# Designing a minibinder against a four helix bundle protein from Ignavibacteria

The target is a four helix bundle protein from Ignavibacteria.

Target sequence: MKVFEKQVGYGNPILTKSFEFAVDITKYYLDSVKKDFLLKDLLRQLLRSGTSIGANVSESQEAVSKKDFINKLSIALKEAKETEYWLKILNKTGVVSESDFIKLSDECSQIIRLLISILKKLKESNEL

Starting binder: MEVELTPEEREELEEVARLYLEMKVEVYGLSPEELAEEKDSREFRMVIVVAIIRIKPGMSREELKEVYREVLEER

In silico complex, binder last:
């Protein structure tokens, strides 16, 4: 167990939520490409950014310093914000149904809020 | 080639373009000069072309090119 994880009281479900989101995004991608293969290239952008959130959260567990940990989570936040934009774009064009958009966007929004909270706490402890 | 966007279709396509460019500013921090170049990117073109096909289906390749050019002239 890494020392800085203990220091910041890492009890957030970010690992679980980001993994579950990656699974949900992957399932959505596979189902959508089956229905309309012409959407593959556009939907790969959603797939890339959406699964990169969990990848960066997972890599943060192997961080070698607090600075490295903050950096990995900052990248995850950037990917989550990009994913939120892709969902809006895809919904606006009708590619993503309203029900799928609501579900995935809600999951993504929860991840964004968690990452912001974690990063805020990490930066405040640094300043003290 | 006499394909015209309705006001509603134009608004929807312009919003798609706006969302994409907003993402580039908010997520990637692009400058105004970089945004101008981003409108020439393959990724931007892919987003707009897919949007046109979904919002205004049934066009020929030539009609699609004309509509695409019109969308980029937004004001």

All structures and binding effects here come from computation, not measurement.

## Helix 1 along the target's Tyr85 to Thr93

We begin with binder Tyr20→Leu, where the tyrosine rests against the target's Trp86 and Ile89. Introducing it is predicted to lower binding. Leucine keeps Ile89 but loses Trp86, suggesting that it takes a longer, flatter side chain to span the pair.

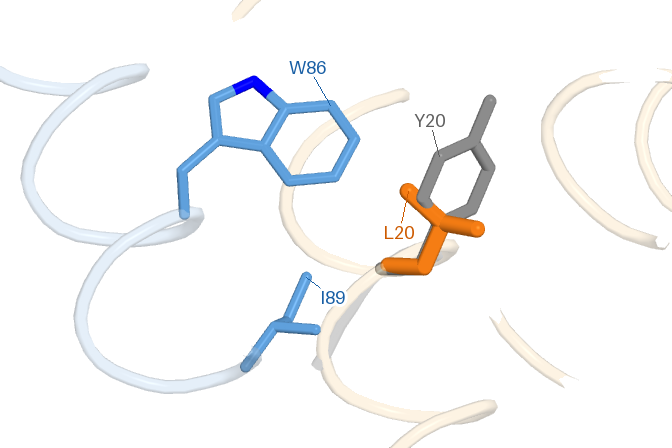
Tyr20→Leu beside target Trp86 and Ile89, with the old side chain gray, the new one orange and target residues blue. Throughout, dashed lines are the polar contacts of just the one model drawn; the text counts only contacts that most of the models share.

Next comes Val16→Thr, at a valine touching target Lys92 and Thr93. Engineered into the incumbent (still the starting design), it loosens modelled binding. Threonine only grazes those residues and Ile89. Swapping a methyl for a hydroxyl probably weakens a snug nonpolar contact.

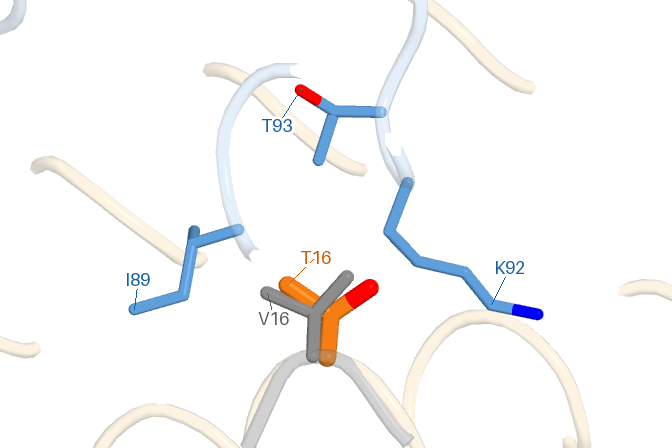
Val16→Thr with target Ile89, Lys92 and Thr93.

The next step combines Glu12→His, Glu22→Asp and Met59→Leu. Glu12 brushes target Lys92, Glu22 hydrogen-bonds to target Tyr85, and Met59 sits in a loop without steady target contact. This binder is predicted to outperform the incumbent, and all three changes carry forward.

His12 lies against Lys92 and hydrogen-bonds to its backbone, while binder Glu15 gains a salt bridge to that lysine. Asp22 still touches Tyr85, but the hydrogen bond passes to binder Glu26. A firmer hold on Lys92 may explain the gain, though no change is isolated.

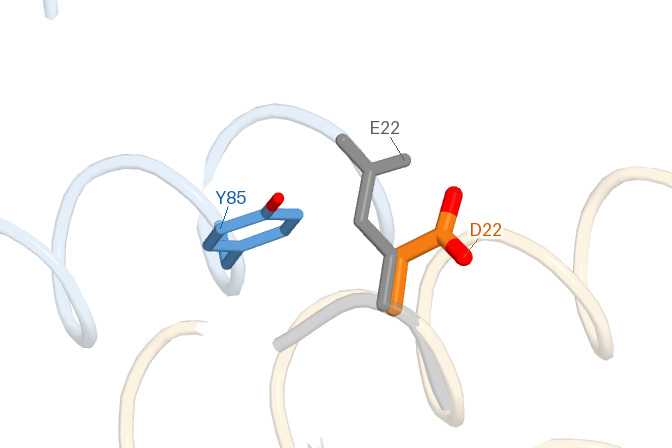
Glu22→Asp beside target Tyr85.

## Helix 3 and the middle of helix 1

On the binder's helix 3, Val50→Leu replaces a valine that touches target Leu42. The change is expected to lower binding. Leucine reaches target Leu39 and Val95 as well as Leu42, so the contacts do not explain the loss.

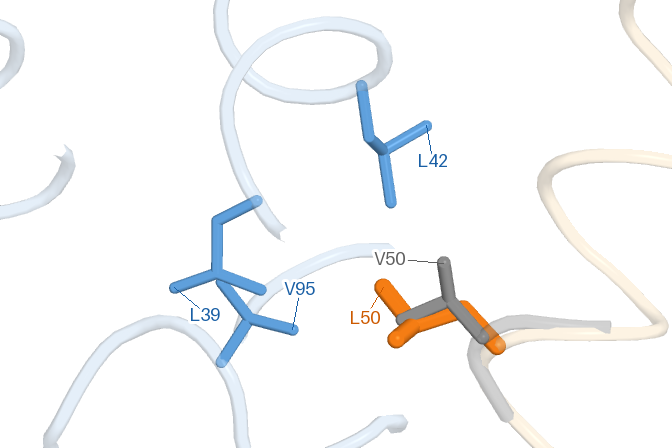
Val50→Leu with target Leu39, Leu42 and Val95.

Leu19→Glu, Ala51→Met and Arg54→Ser come together. On the target, Leu19 covers Ile89 and Lys92, Ala51 skims Thr93, and Arg54 meets Val95. Built into the incumbent, they loosen predicted binding greatly.

Glu19 trades its packing for a salt bridge to target Lys88, Met51 reaches Lys92, and Ser54 touches Thr93. Binder His12 loses its hydrogen bond, Val16 loses its contacts, and Glu43 ends up near the like charge of target Glu82. Putting a charge on a hydrophobic patch is a plausible cause, but any of the three could contribute.

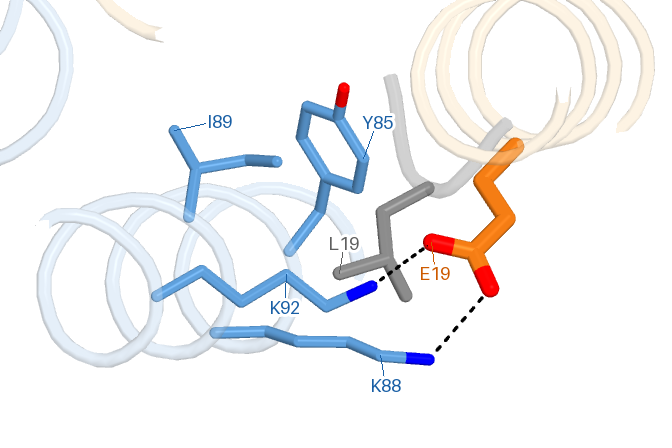
Leu19→Glu with target Tyr85, Lys88, Ile89 and Lys92.

## Around the target's Glu82

Tyr28→His alters a ring that lies against target Lys78 and Glu82 and hydrogen-bonds to the latter. The modelled binder performs like the incumbent, so tyrosine stays. Histidine gives up the packing but keeps the hydrogen bond, which may be the more useful interaction.

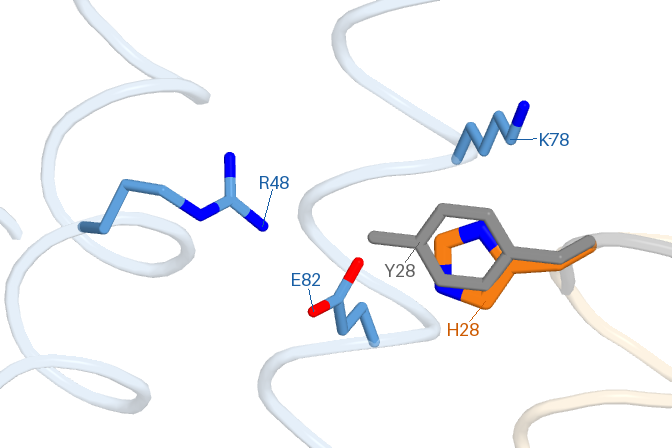
Tyr28→His with target Arg48, Lys78 and Glu82.

Now take Tyr20→Phe, Val27→Leu and Glu43→Asp. Tyr20 spans target Trp86 and Ile89, Val27 nestles among Lys78, Lys81, Glu82 and Tyr85, and Glu43 touches Trp86. Introducing the set is predicted to lower binding. Phe20 keeps both partners, but Leu27 loses Lys78 and Tyr85, and Asp43 leaves Trp86 to hydrogen-bond with target Gln45. The lost packing may be responsible, though we cannot separate the changes.

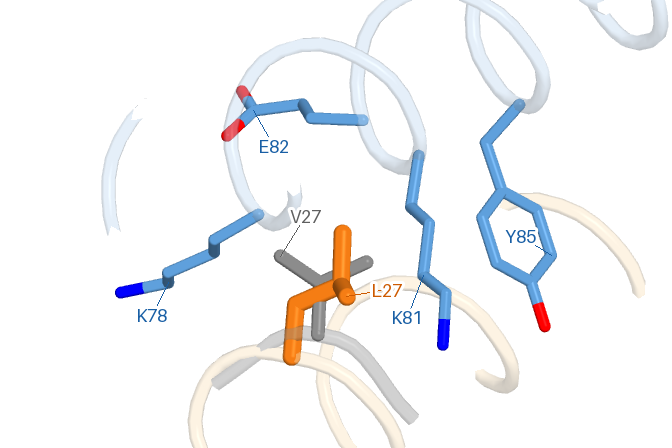
Val27→Leu with target Lys78, Lys81, Glu82 and Tyr85.

Another step joins Glu15→Gln, Met23→Tyr and Tyr28→Glu. Glu15 pairs with target Lys92, Met23 lies across Glu82, Tyr85 and Trp86, and Tyr28 bonds to Glu82. Computed binding loosens sharply, and the binder can no longer be placed reliably. With no contacts to read, we can only suspect a lost salt bridge, crowding at position 23, or repulsion between Glu28 and target Glu82.

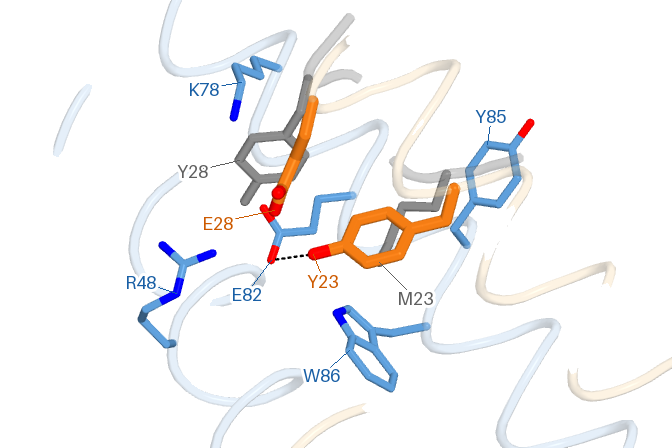
Met23→Tyr and Tyr28→Glu with target Arg48, Lys78, Glu82, Tyr85 and Trp86.

## The nonpolar contacts of helices 1 and 3

Val16→Leu enlarges the side chain that meets target Lys92 and Thr93. This binder is predicted to underperform the incumbent. Leucine touches Ile89 and Thr93, but both it and binder Leu19 lose Lys92. Taken with threonine, this suggests the site prefers something both compact and nonpolar.

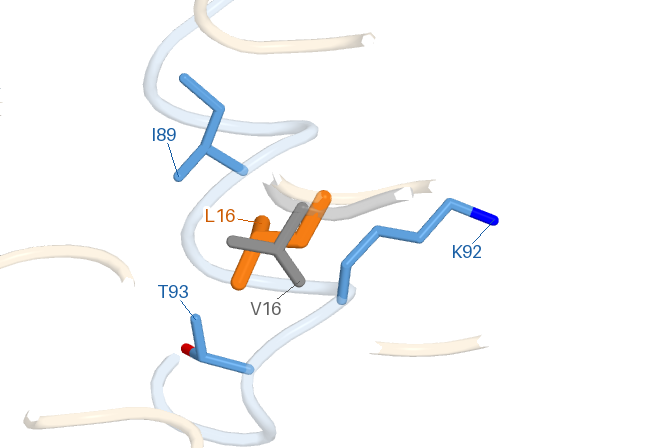
Val16→Leu with target Ile89, Lys92 and Thr93.

Val50→Ala trims the side chain facing target Leu42. Introducing it is expected to lower binding. Alanine scarcely reaches Leu42 and probably leaves a gap.

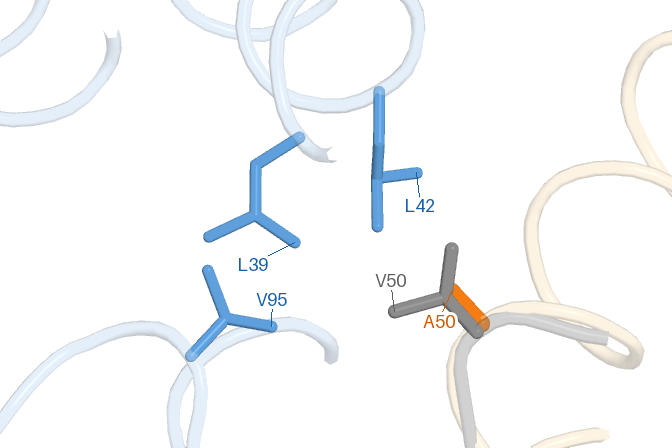
Val50→Ala with target Leu39, Leu42 and Val95.

Then come Leu19→Phe, Tyr28→Arg and Met46→Phe. Leu19 contacts target Ile89 and Lys92, Tyr28 contacts Lys78 and Glu82, and Met46 contacts Asp41 and Leu42. Engineered into the incumbent, they weaken predicted binding severely, leaving no trustworthy bound arrangement. The rigid rings may crowd the interface, and arginine may be repelled by target Lys78 or Arg48, but neither idea is tested alone.

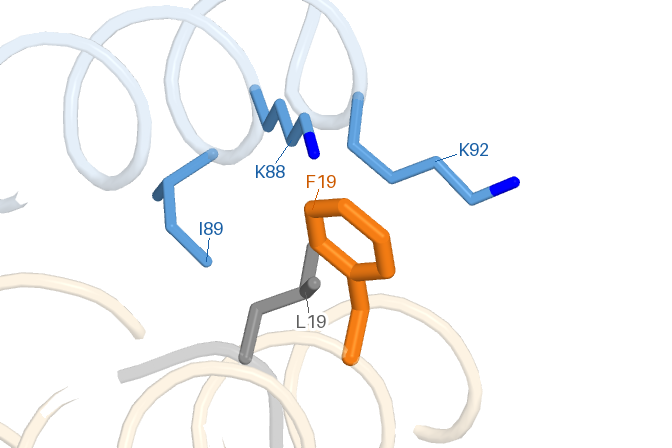
Leu19→Phe with target Lys88, Ile89 and Lys92.

## Helix 3 and the rim of the interface

Leu13→Val, Leu30→Met and Glu43→Ile form the next step. The first two, in helix 1 and a loop, have no lasting contact with the target, while Glu43 touches its Trp86. The binder outperforms the incumbent in the prediction, and all three are kept.

Ile43 meets target Gln45 as well as Trp86, while Val13 and Met30 stay clear. Removing a negative charge from beside the tryptophan, not far from target Glu82, could account for the gain, although the other changes may act through the fold.

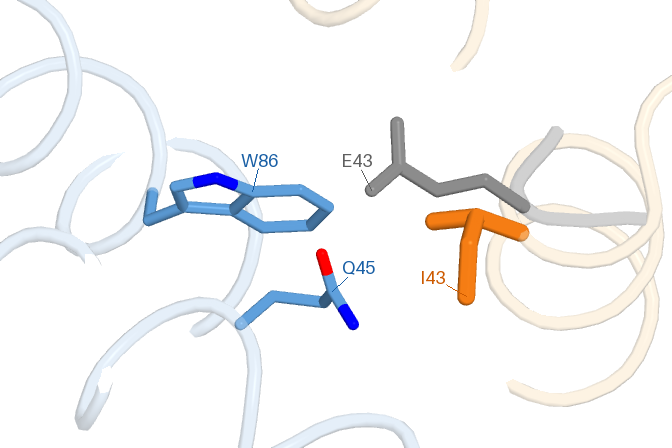
Glu43→Ile with target Gln45 and Trp86.

Tyr28→His returns in this background, where the tyrosine still contacts target Lys78 and Glu82. It is predicted to leave binding intact and is not adopted. Again histidine retains just the hydrogen bond to Glu82.

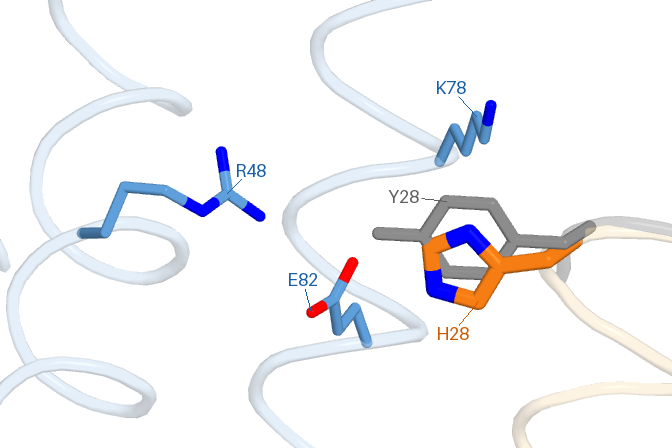
Tyr28→His with target Arg48, Lys78 and Glu82.

Val50→Leu is also revisited, with the valine still against target Leu42. Engineered into this incumbent, it tightens modelled binding and carries forward.

Leucine now meets target Thr93 instead, and the interface shifts. Binder Leu19 gains Tyr85, Glu26 forms a salt bridge to Lys81, and Ile43 reaches Asp41, while Val16 loses Thr93, Val27 loses Tyr85 and Met46 loses Asp41. Since the same change was unfavorable earlier, its value appears to depend on the background, perhaps on Ile43 letting helix 3 settle differently.

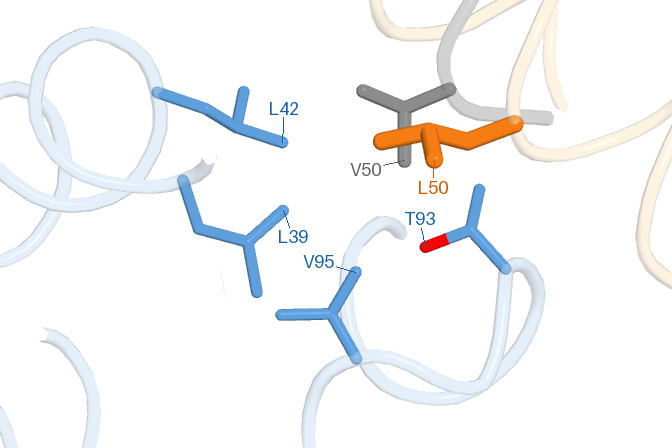
Val50→Leu with target Leu39, Leu42, Thr93 and Val95.

Ala17→Leu alters a helix 1 position with no steady target partner. The binder is predicted to perform like the incumbent, and alanine stays. Leucine finds no partner either, which presumably explains the indifference.

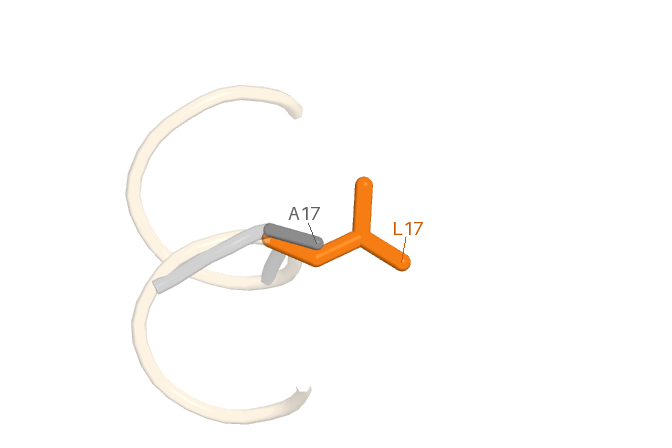
Ala17→Leu, with no target residue close enough to draw.

Next are Glu15→Ala, Leu50→Val and Ala51→Ser. Glu15 makes the salt bridge to target Lys92, Leu50 rests on Thr93, and Ala51 brushes Thr93. Introducing them is expected to lower binding.

Ala15 hardly reaches Lys92, Val50 turns to target Leu39 and Leu42, and Ser51 remains marginal. The contacts gained with Leu50, including binder Glu26's salt bridge, disappear. Both the lost charge pairs and the reversal at position 50 probably cost something.

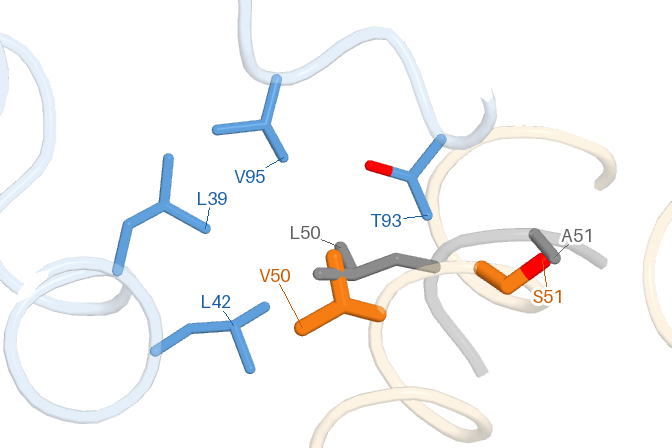
Leu50→Val and Ala51→Ser with target Leu39, Leu42, Thr93 and Val95.

Tyr28→His is tried with the tyrosine now hydrogen-bonded to both target Arg48 and Glu82. It preserves predicted binding, and tyrosine remains. Histidine holds only Glu82, while binder Val27 regains Tyr85 and Glu26 loses its salt bridge to Lys81. The bond to Arg48 seems dispensable.

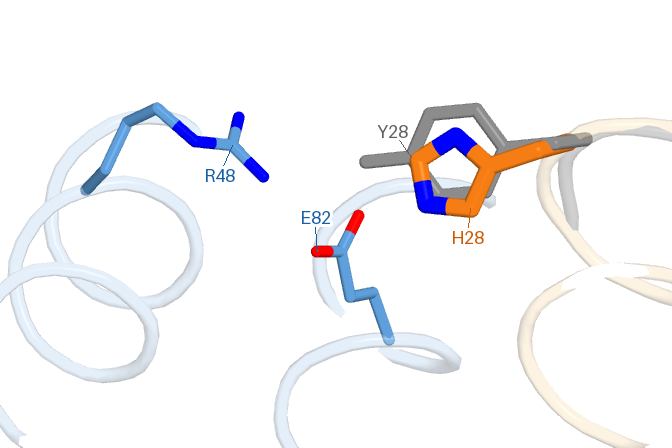
Tyr28→His with target Arg48 and Glu82.

Asp40→Glu lengthens a helix 2 side chain that makes no steady target contact. The modelled binder performs like the incumbent, so aspartate stays. Glutamate keeps the charge and likewise stays off the target.

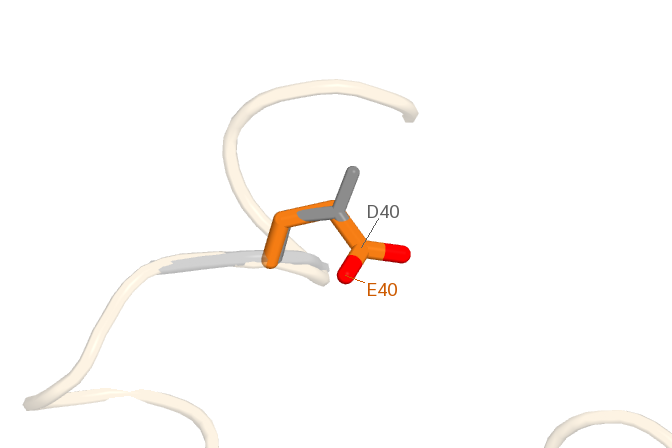
Asp40→Glu, with no target residue near enough to show.

## The interface as a whole

The best design carries Glu12→His, Leu13→Val, Glu22→Asp, Leu30→Met, Glu43→Ile, Val50→Leu and Met59→Leu. It is predicted to bind far better than the start, with a confidently modelled interface.

Final binder: MEVELTPEEREHVEEVARLYLDMKVEVYGMSPEELAEEKDSRIFRMVIVLAIIRIKPGLSREELKEVYREVLEER

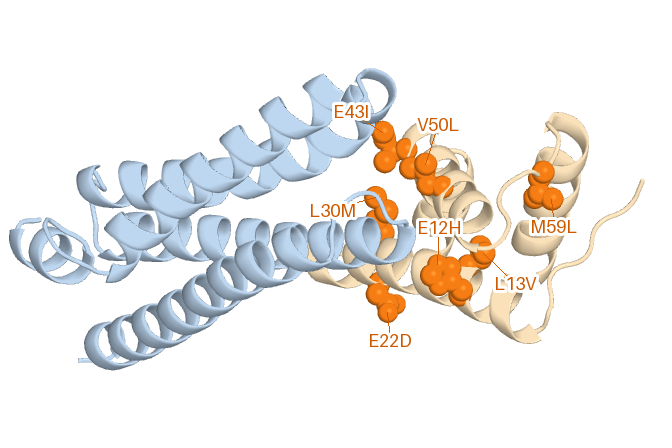
The final complex, with the target pale blue, the binder pale orange and side chains that differ from the start as orange spheres.

The predictions favor a binder whose helix 1 lays nonpolar side chains along the target's Tyr85, Trp86, Ile89 and Lys92. That means compact Val16, Leu19, a ring at position 20, and Met23 and Val27 reaching toward target Glu82. Polar partners frame this strip: binder His12 and Glu15 hold Lys92, Glu26 engages Lys81 and Tyr85, and either tyrosine or histidine at 28 hydrogen-bonds to Glu82.

On helix 3, they favor the hydrophobic Ile43, Met46 and Val47 against the target's Leu42, Gln45 and Ile89, with binder Arg42 paired to target Asp41. Leucine at 50, facing target Thr93, is preferred only in the background containing Val13, Met30 and Ile43.

Single changes argue against threonine or leucine at binder position 16, leucine at 20 and alanine at 50. Charges at 19 or 28, aromatic rings at 19, 23 or 46, and loss of the acid at 15 also look risky, though they were tried only in combination.